Q: Which surface of the target, a phosphoesterase from the FCB group, does this nanobody cover? Here are the starting sequences, each numbered sequentially rather than by an antibody scheme.

Target: MLIGVISDTHGLLDQKVEERFAGVDLILHGGDVGGRDILERLSGSAPVCAVRGNVDAGDRECSSLPESLLITVGGAHIYMTHIFTPCRDGIVGDDAHGARVVVFGHSHQQYLEDYDDVLYFNPASAGRKRFANPRSVGIMEVADGAVKARFLSLE

Nanobody: QVQLVESGGGLVQAGGSLRLSCAASGFLIMLVDVHWYRQAPGKEREWVAAILNDGDSTHYADSVKGRFTISRDNAKNTVYLQMNSLKPEDTAVYYCNVNNQVFWNLPPDYWGQGTQVTVSS

Here is the predicted structure of the unmutated complex.
Amino acid sequence: MLIGVISDTHGLLDQKVEERFAGVDLILHGGDVGGRDILERLSGSAPVCAVRGNVDAGDRECSSLPESLLITVGGAHIYMTHIFTPCRDGIVGDDAHGARVVVFGHSHQQYLEDYDDVLYFNPASAGRKRFANPRSVGIMEVADGAVKARFLSLE
Amino acid sequence: QVQLVESGGGLVQAGGSLRLSCAASGFLIMLVDVHWYRQAPGKEREWVAAILNDGDSTHYADSVKGRFTISRDNAKNTVYLQMNSLKPEDTAVYYCNVNNQVFWNLPPDYWGQGTQVTVSS
Repeated sequence: MLIGVISDTHGLLDQKVEERFAGVDLILHGGDVGGRDILERLSGSAPVCAVRGNVDAGDRECSSLPESLLITVGGAHIYMTHIFTPCRDGIVGDDAHGARVVVFGHSHQQYLEDYDDVLYFNPASAGRKRFANPRSVGIMEVADGAVKARFLSLE
Repeated sequence: QVQLVESGGGLVQAGGSLRLSCAASGFLIMLVDVHWYRQAPGKEREWVAAILNDGDSTHYADSVKGRFTISRDNAKNTVYLQMNSLKPEDTAVYYCNVNNQVFWNLPPDYWGQGTQVTVSS
């Protein structure tokens, strides 16, 4: 299963996203969507699961998005939530809920680390460029419980 | 846009078989709980069977247990209800229902339009 991973669009969907997500089976949006039209346009590429971010709670169109979700695809459990602190050496992180993968957003910074059999994946921001932060989305390949993930630049 | 479409209904003699299909568009049926309900004329809608997204556990109403089998084909994005040993009291409109907690564009409780099953004696 091929999964597109996107976050922090903040009401802007870059034209390149459609090309980057060509052939994906599912899209995961890690929050801070910025409007229903973002989800509608993404749904033209594949079915979309989305969580609520900071800016979505006050948005009439996106306030009904769940705060988190847990799904199983390709034999892997995937937990998605907007704000998440990964576990790593010397850091006690948030609960991964038994997931193989945690997808998150919020920081607008790329994060891809495997720690103690949990893959932590923040695709960064796909929205308007802010400061020096890179703009990107992610691709995740899931088969037989195995997961591979990578960034795709929007620059 | 999302759709949930039942098919496979029809007229069949008692003791016969039918297979109903519930085909999804715009969402992945493997990520939602799927139920079959039925409603006979002048009666309340009653639950028939379910397949859950918890590892595909299946559940049946006592009235259909041993005669009906629910299954899922993820490649076709479709849930089936195999109905064997049909009886006249199985005559109803059969509805597919999904319970959604993951897709943005689907309400928590979403219904198909129904398919008519008529079992003659």

A: It covers a largely hydrophobic patch of strands and loops beside a helix. The binder's CDR1 lies over the target's Met1, Leu26, Pro47, Ile71 and Val73, while CDR3 reaches from Pro47, Cys49 and Leu69 to the helix carrying Leu39 and Ser43. All structures and binding effects here are computed, not measured.

Q: Call the best design so far the baseline. Might its Trp104→Asn, Asn105→Leu variant be expected to bind more poorly?

A: Yes, far poorer binding is expected, and no reliable pose emerges. The binder's Trp104 rests against the target's Arg36, Leu39, Glu40 and Val48 and hydrogen-bonds to Ser43, which Asn105 only grazes. Asparagine probably cannot replace that broad ring, though the two mutations are not separated.

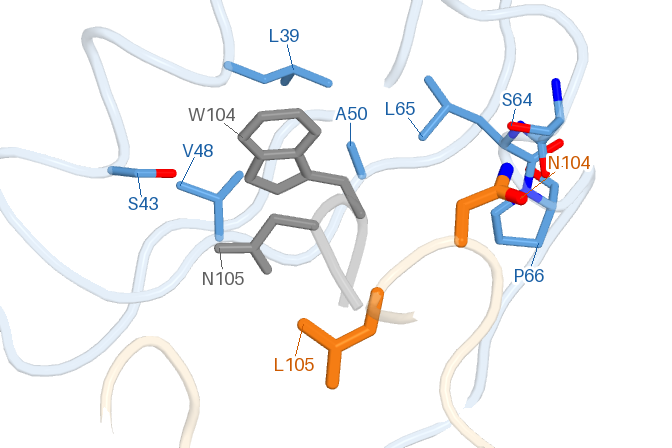
Trp104→Asn and Asn105→Leu overlaid on the baseline pose near Leu39, Ser43 and Val48, with old side chains gray, new ones orange and target residues blue. Each close-up shows one of several predicted models, with close polar atoms joined by dashes; the discussion ignores those that don't recur across predictions.

Q: If the baseline acquires Leu28→Gly, Met30→Tyr and Phe103→Gly, which direction would binding move?

A: Sharply downward, most likely, with no dependable placement. In the baseline, Leu28 covers the target's Leu26 and Pro47, Met30 covers Met1 and Val73, and Phe103 covers Pro47 and Cys49. The glycines remove two hydrophobic side chains and may loosen both loops.

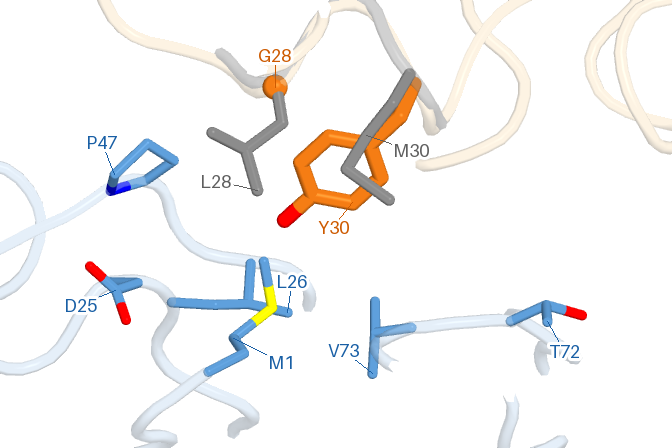
Met30→Tyr and Leu28→Gly overlaid on the baseline pose near the target's Met1, Leu26, Pro47 and Val73.

Q: Can Leu28→Val with Val102→His be regarded as beneficial for engaging the target?

A: No, the pair is predicted to be highly detrimental, leaving the pose uncertain. Val102 sits among the target's Cys49, Leu69 and Ile71, a nonpolar setting that may suit histidine poorly. Valine at 28 also has less reach than leucine.

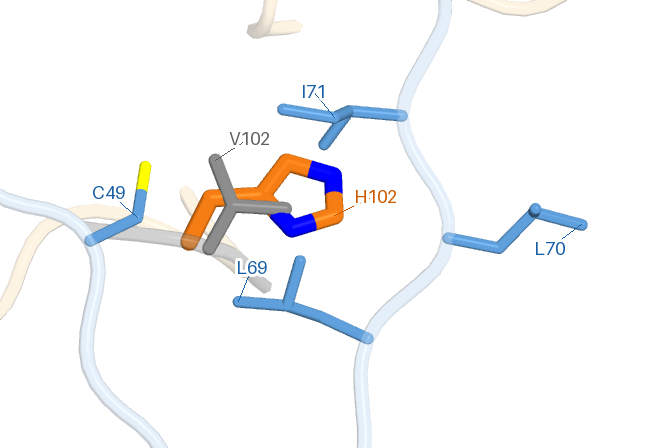
Val102→His beside the target's Cys49, Leu69 and Ile71.

Q: Does Gln101→Glu with Phe103→Leu weaken binding?

A: Yes, greatly in the prediction, and no convincing complex forms. Gln101 only brushes the target's Pro66, whereas Phe103 lies against Pro47 and Cys49. Losing the flat ring could be responsible, as could the added negative charge.

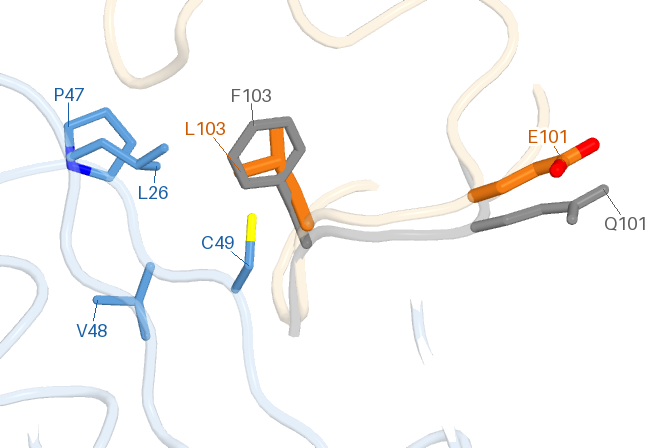
Phe103→Leu and Gln101→Glu with the target's Leu26, Pro47 and Cys49.

Q: Might the Leu28→Tyr variant be expected to bind more poorly?

A: Yes, poorer binding is expected. Tyrosine keeps the target's Leu26 and Pro47, adds Met1 and Asp25, and hydrogen-bonds to the Asp25 backbone. However, the binder's Met30 loses Val73 and its Leu31 loses Leu26, suggesting that the larger ring gains contacts at its neighbors' expense.

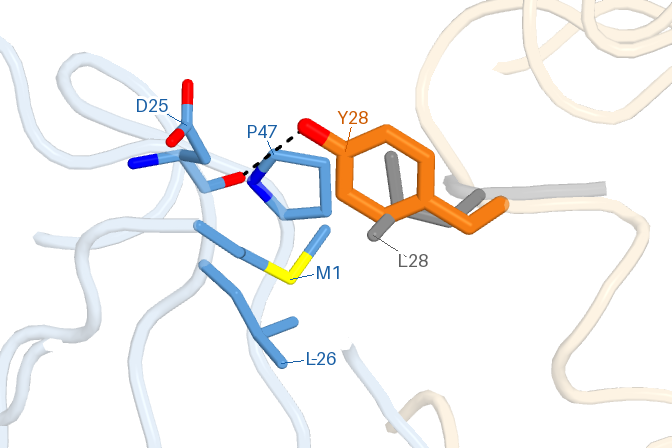
Leu28→Tyr beside the target's Met1, Asp25, Leu26 and Pro47.

Q: Suppose the baseline, still the starting design, acquires Leu31→Ser and Asp54→Val. Which way would binding move?

A: Upward, most likely, and this becomes the baseline. Leu31 touches the target's Leu26, Ile71 and Val73; serine keeps only Ile71 but hydrogen-bonds to the Thr72 backbone. In CDR2, Asp54 has no lasting contact, while valine skims Thr72 and His77. A small hydroxyl may suit this strand's backbone, although removing the charge could also help.

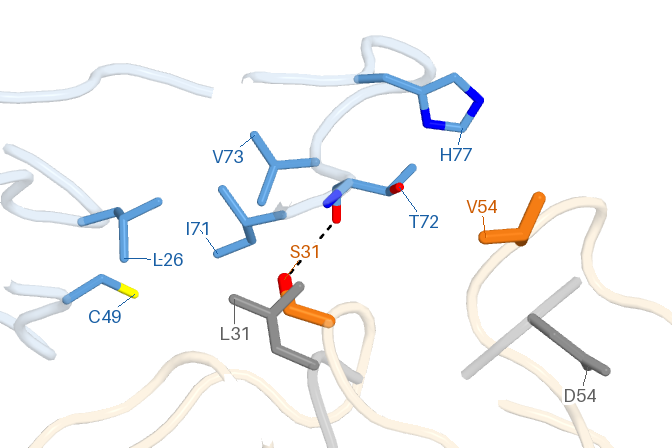
Leu31→Ser and Asp54→Val near the target's Ile71, Thr72, Val73 and His77.

Q: Can Phe27→Trp, Ser31→Tyr and Trp104→Met together be regarded as beneficial?

A: No, they are predicted to be very detrimental, with no trustworthy pose. Phe27 hardly meets the target's Pro47, but Ser31 bonds to Thr72, and Trp104 holds the helix while pairing backbone to backbone with Val48. Tyrosine may crowd the first site and methionine underfill the second.

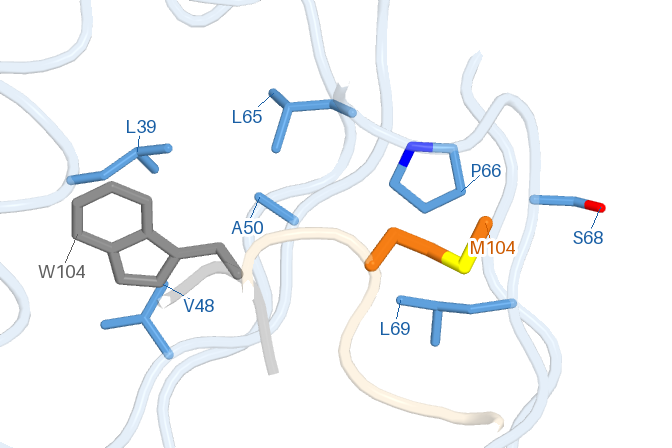
Trp104→Met overlaid on the baseline pose near the target's Leu39, Val48 and Leu65.

Q: Does combining Gly26→Lys, Met30→Glu and Gln101→Lys weaken binding?

A: No, it strengthens predicted binding, and all three carry forward. At 30, glutamate gives up the target's Met1, keeps Val73 and gains a hydrogen bond to the Gly74 backbone. The lysines, like their predecessors, only graze Pro47 and Leu69, respectively. The new bond is a plausible contributor, but so are the altered charges.

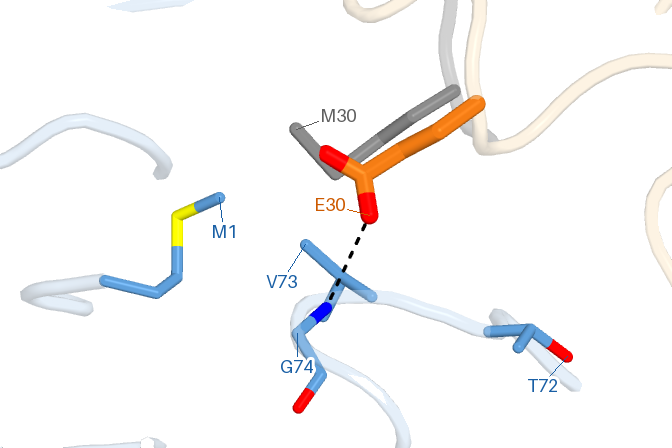
Met30→Glu beside the target's Met1, Val73 and Gly74.

Q: Might a variant with Glu30→Ser, Val102→Tyr and Trp104→Val be expected to bind more poorly?

A: Yes, much poorer binding is expected, and its position is unresolved. Serine may fall short of the target's Gly74, tyrosine may overfill the space by Cys49 and Ile71, and valine offers the helix far less surface than tryptophan.

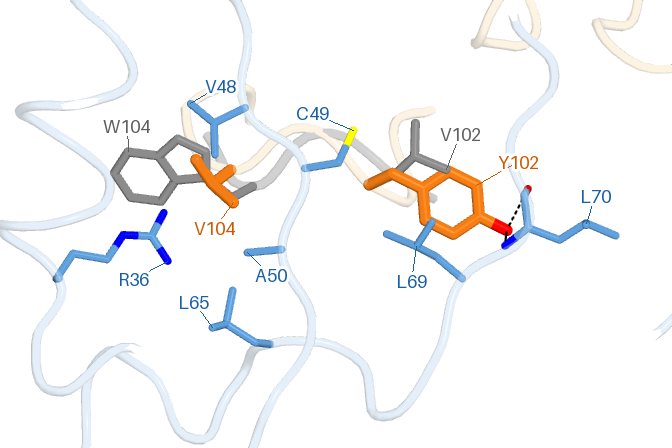
Trp104→Val and Val102→Tyr near the target's Arg36, Val48, Cys49 and Leu69.

Q: If the baseline acquires Ser31→Asp and Asn53→Pro, where would binding go?

A: Far downward, most likely. Aspartate keeps serine's Ile71 contact and Thr72 bond, while proline loses asparagine's faint touch on Thr72. Despite new contacts elsewhere, the binder's Glu30 loses Val73 and Gly74, and Leu28 trades Leu26 for Val73. Adjacent negative charges or a stiffened CDR2 might displace CDR1.

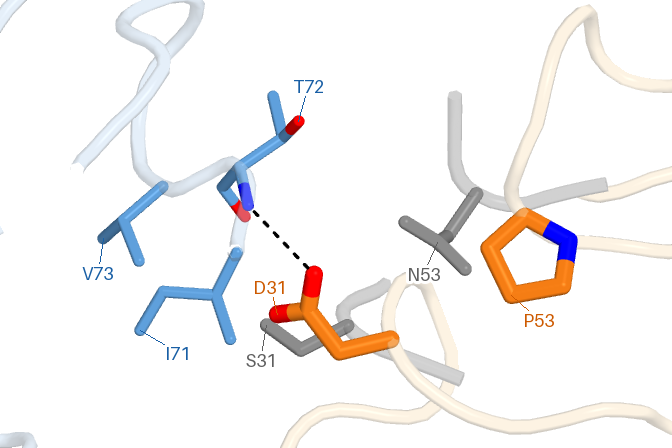
Ser31→Asp and Asn53→Pro beside the target's Ile71, Thr72 and Val73.

Q: Can Phe103→Ile be regarded as beneficial?

A: No, it is predicted to be strongly detrimental by itself. Isoleucine keeps the target's Pro47 but loses Cys49. CDR2 gains contacts with Leu70 and Thr72, yet the binder's Leu28 leaves Leu26, and the Ser31 bond to Thr72 and Trp104 bond to Ser43 disappear. The phenyl ring seems to help seat both CDR1 and CDR3.

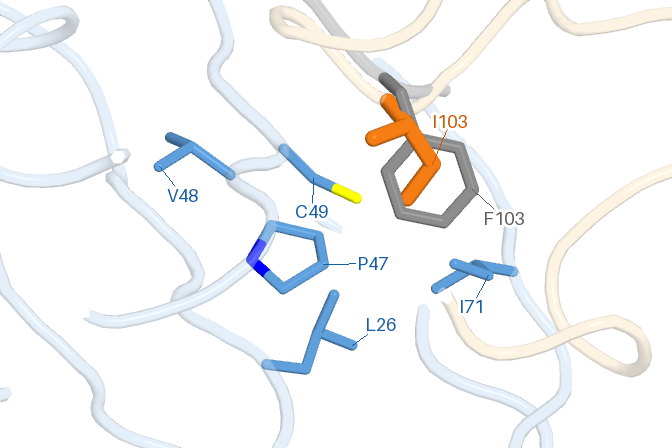
Phe103→Ile near the target's Leu26, Pro47 and Cys49.

Q: Does Phe27→Val with Ser31→Pro weaken binding?

A: Yes, severely, according to the prediction. Position 27 stays marginal to the target's Pro47. Proline contacts Ile71 and Val73 but cannot donate a hydrogen bond to Thr72, and the binder's Glu30 picks up Thr72 and the Gly75 backbone. The missing bond or a reshaped loop may outweigh those gains.

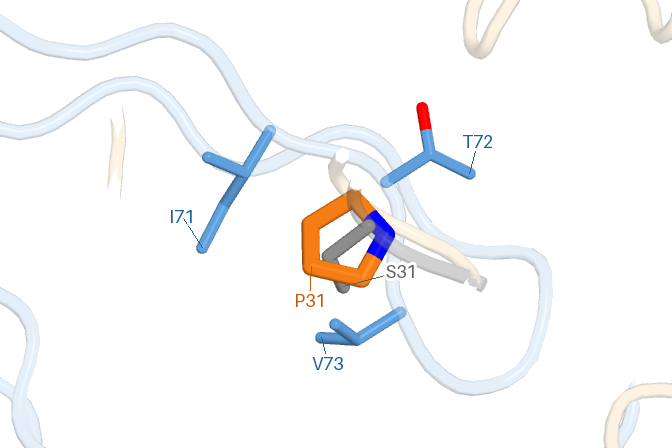
Ser31→Pro beside the target's Ile71, Thr72 and Val73.

Q: Might the Leu28→Ile, Val102→Trp variant be expected to bind more poorly?

A: Yes, far poorer binding is expected. Position 28 swaps the target's Leu26 for Met1. Tryptophan keeps Leu69 and Ile71, adds Pro66 and bonds to the Leu70 backbone, but loses Cys49. The binder's Glu30 and Phe103 also gain contacts, so fit presumably matters more than sheer coverage.

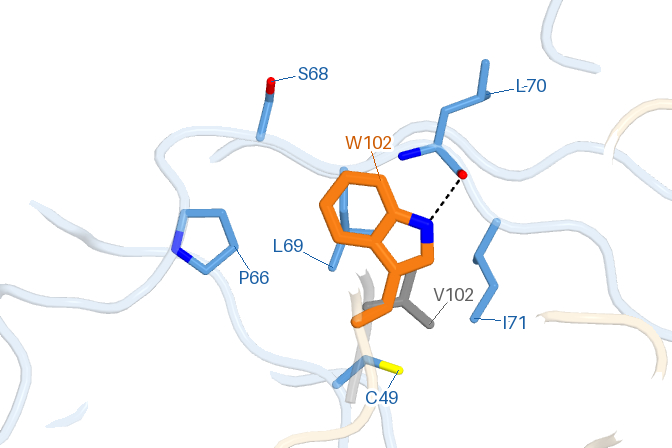
Val102→Trp among the target's Cys49, Pro66, Leu69, Leu70 and Ile71.

Q: Were the baseline to acquire Asn53→Thr, which direction would binding move?

A: Upward, most likely, making this the new baseline. Asparagine only brushes the target's Thr72, whereas threonine settles against it, perhaps because its branched side chain offers a compact surface. The binder's Ser31 loses Ile71 but keeps its bond to Thr72.

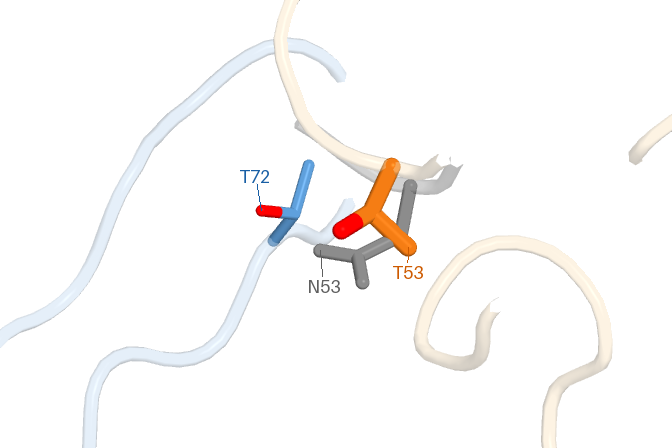
Asn53→Thr beside the target's Thr72.

Q: Can Phe27→Ile, Leu28→Val and Ser31→His be regarded as beneficial?

A: No, the set is predicted to be highly detrimental, without a credible pose. Phe27 is peripheral, but Leu28 now lies against the target's Met1 and Leu26, which valine may not reach. Histidine may be too bulky to reproduce serine's bond to Thr72.

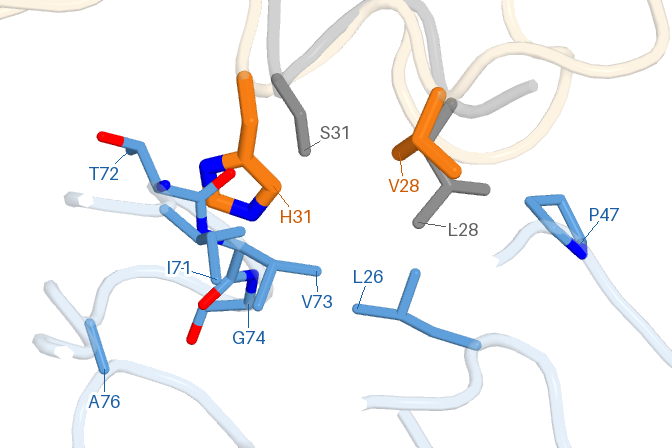
Leu28→Val and Ser31→His overlaid on the baseline pose near the target's Leu26, Ile71 and Thr72.

Q: Does Glu30→Asn with Ser31→Gly weaken binding?

A: Yes, the predicted loss is large. The hydrogen bonds to the target's Gly74 and Thr72 both vanish: asparagine merely skims Thr72 and Val73, and glycine Ile71. The binder's Leu28 trades Met1 for Pro47, and Val102 gains Leu69. CDR1 appears to lose its polar anchoring.

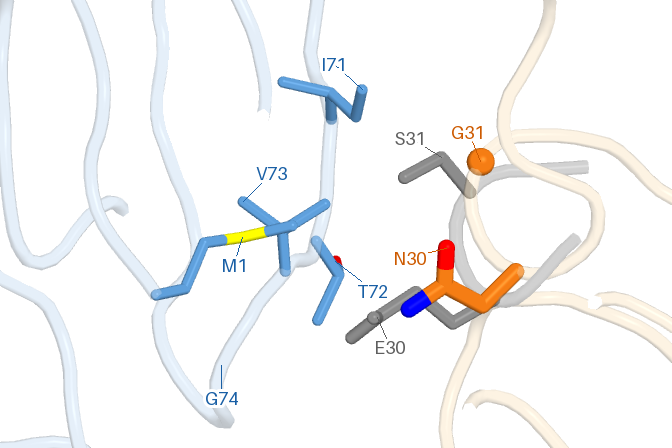
Glu30→Asn and Ser31→Gly near the target's Ile71, Thr72, Val73 and Gly74.

Q: Might the Phe103→Tyr, Trp104→Asn variant be expected to bind more poorly?

A: Yes, much poorer binding is expected, with no settled pose. Tyrosine brings a hydroxyl to phenylalanine's nonpolar site at the target's Pro47 and Cys49, while asparagine removes the ring against the helix. Every design replacing Trp104 loses its pose, though each carries other mutations too.

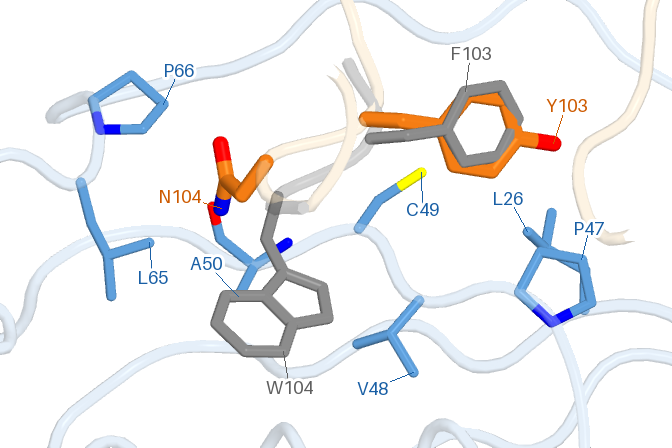
Trp104→Asn and Phe103→Tyr overlaid on the baseline pose near the target's Pro47, Val48 and Cys49.

Q: If the baseline acquires Lys101→Asn, which way would binding move?

A: Downward, most likely. Both residues only graze the target's Leu69, so contacts do not explain it. Lysine's charge or its influence on loop shape may matter.

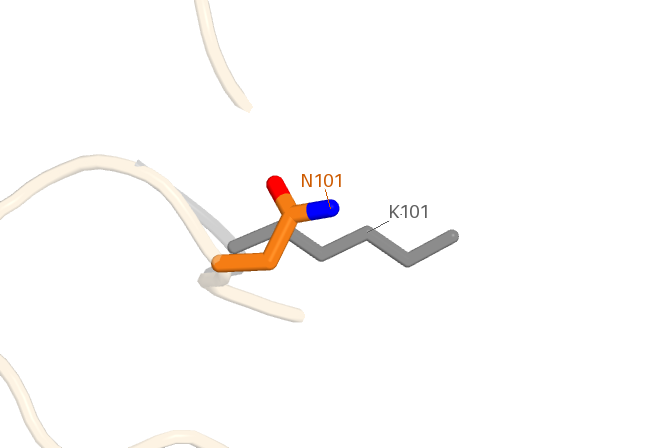
Lys101→Asn, with no target residue close enough to be drawn.

Q: Which design is best overall?

A: The one carrying Gly26→Lys, Met30→Glu, Leu31→Ser, Asn53→Thr, Asp54→Val and Gln101→Lys. It is predicted to bind far better than the start, with a confidently modeled interface.

Final sequence: QVQLVESGGGLVQAGGSLRLSCAASKFLIESVDVHWYRQAPGKEREWVAAILTVGDSTHYADSVKGRFTISRDNAKNTVYLQMNSLKPEDTAVYYCNVNNKVFWNLPPDYWGQGTQVTVSS

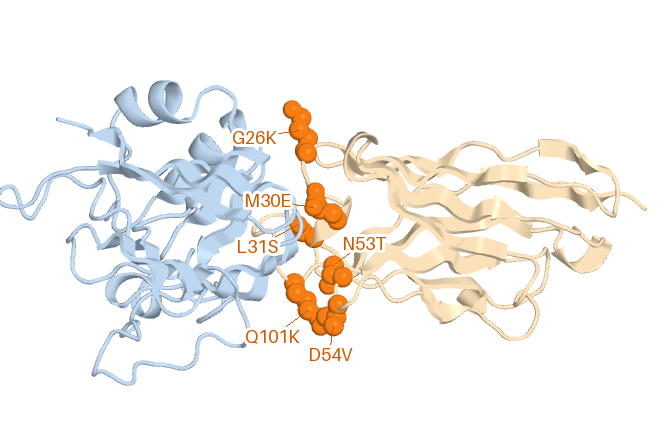
The final complex, with the target pale blue, the binder pale orange and side chains differing from the start as orange spheres.

Q: What does this target want from a binder?

A: The predictions favor a hydrophobic CDR3 core: compact Val102 against the target's Cys49 and Ile71, aromatic Phe103 over Pro47 and Cys49, and broad Trp104 against the helix, bonded to Ser43 and the Val48 backbone. In CDR1 they favor Leu28 on Met1 and Leu26, with a long polar Glu30 and a small Ser31 bonding to the backbones of Gly74 and Thr72. Thr53 adds contact with Thr72, and lysine is preferred to asparagine at 101.

They disfavor tyrosine at 28 and isoleucine at 103, each on its own. Evidence from combined mutations also argues against rings at 102, smaller residues at 104 and removing CDR1's hydrogen bonds. Added contacts are a poor guide when they come at the cost of these anchors.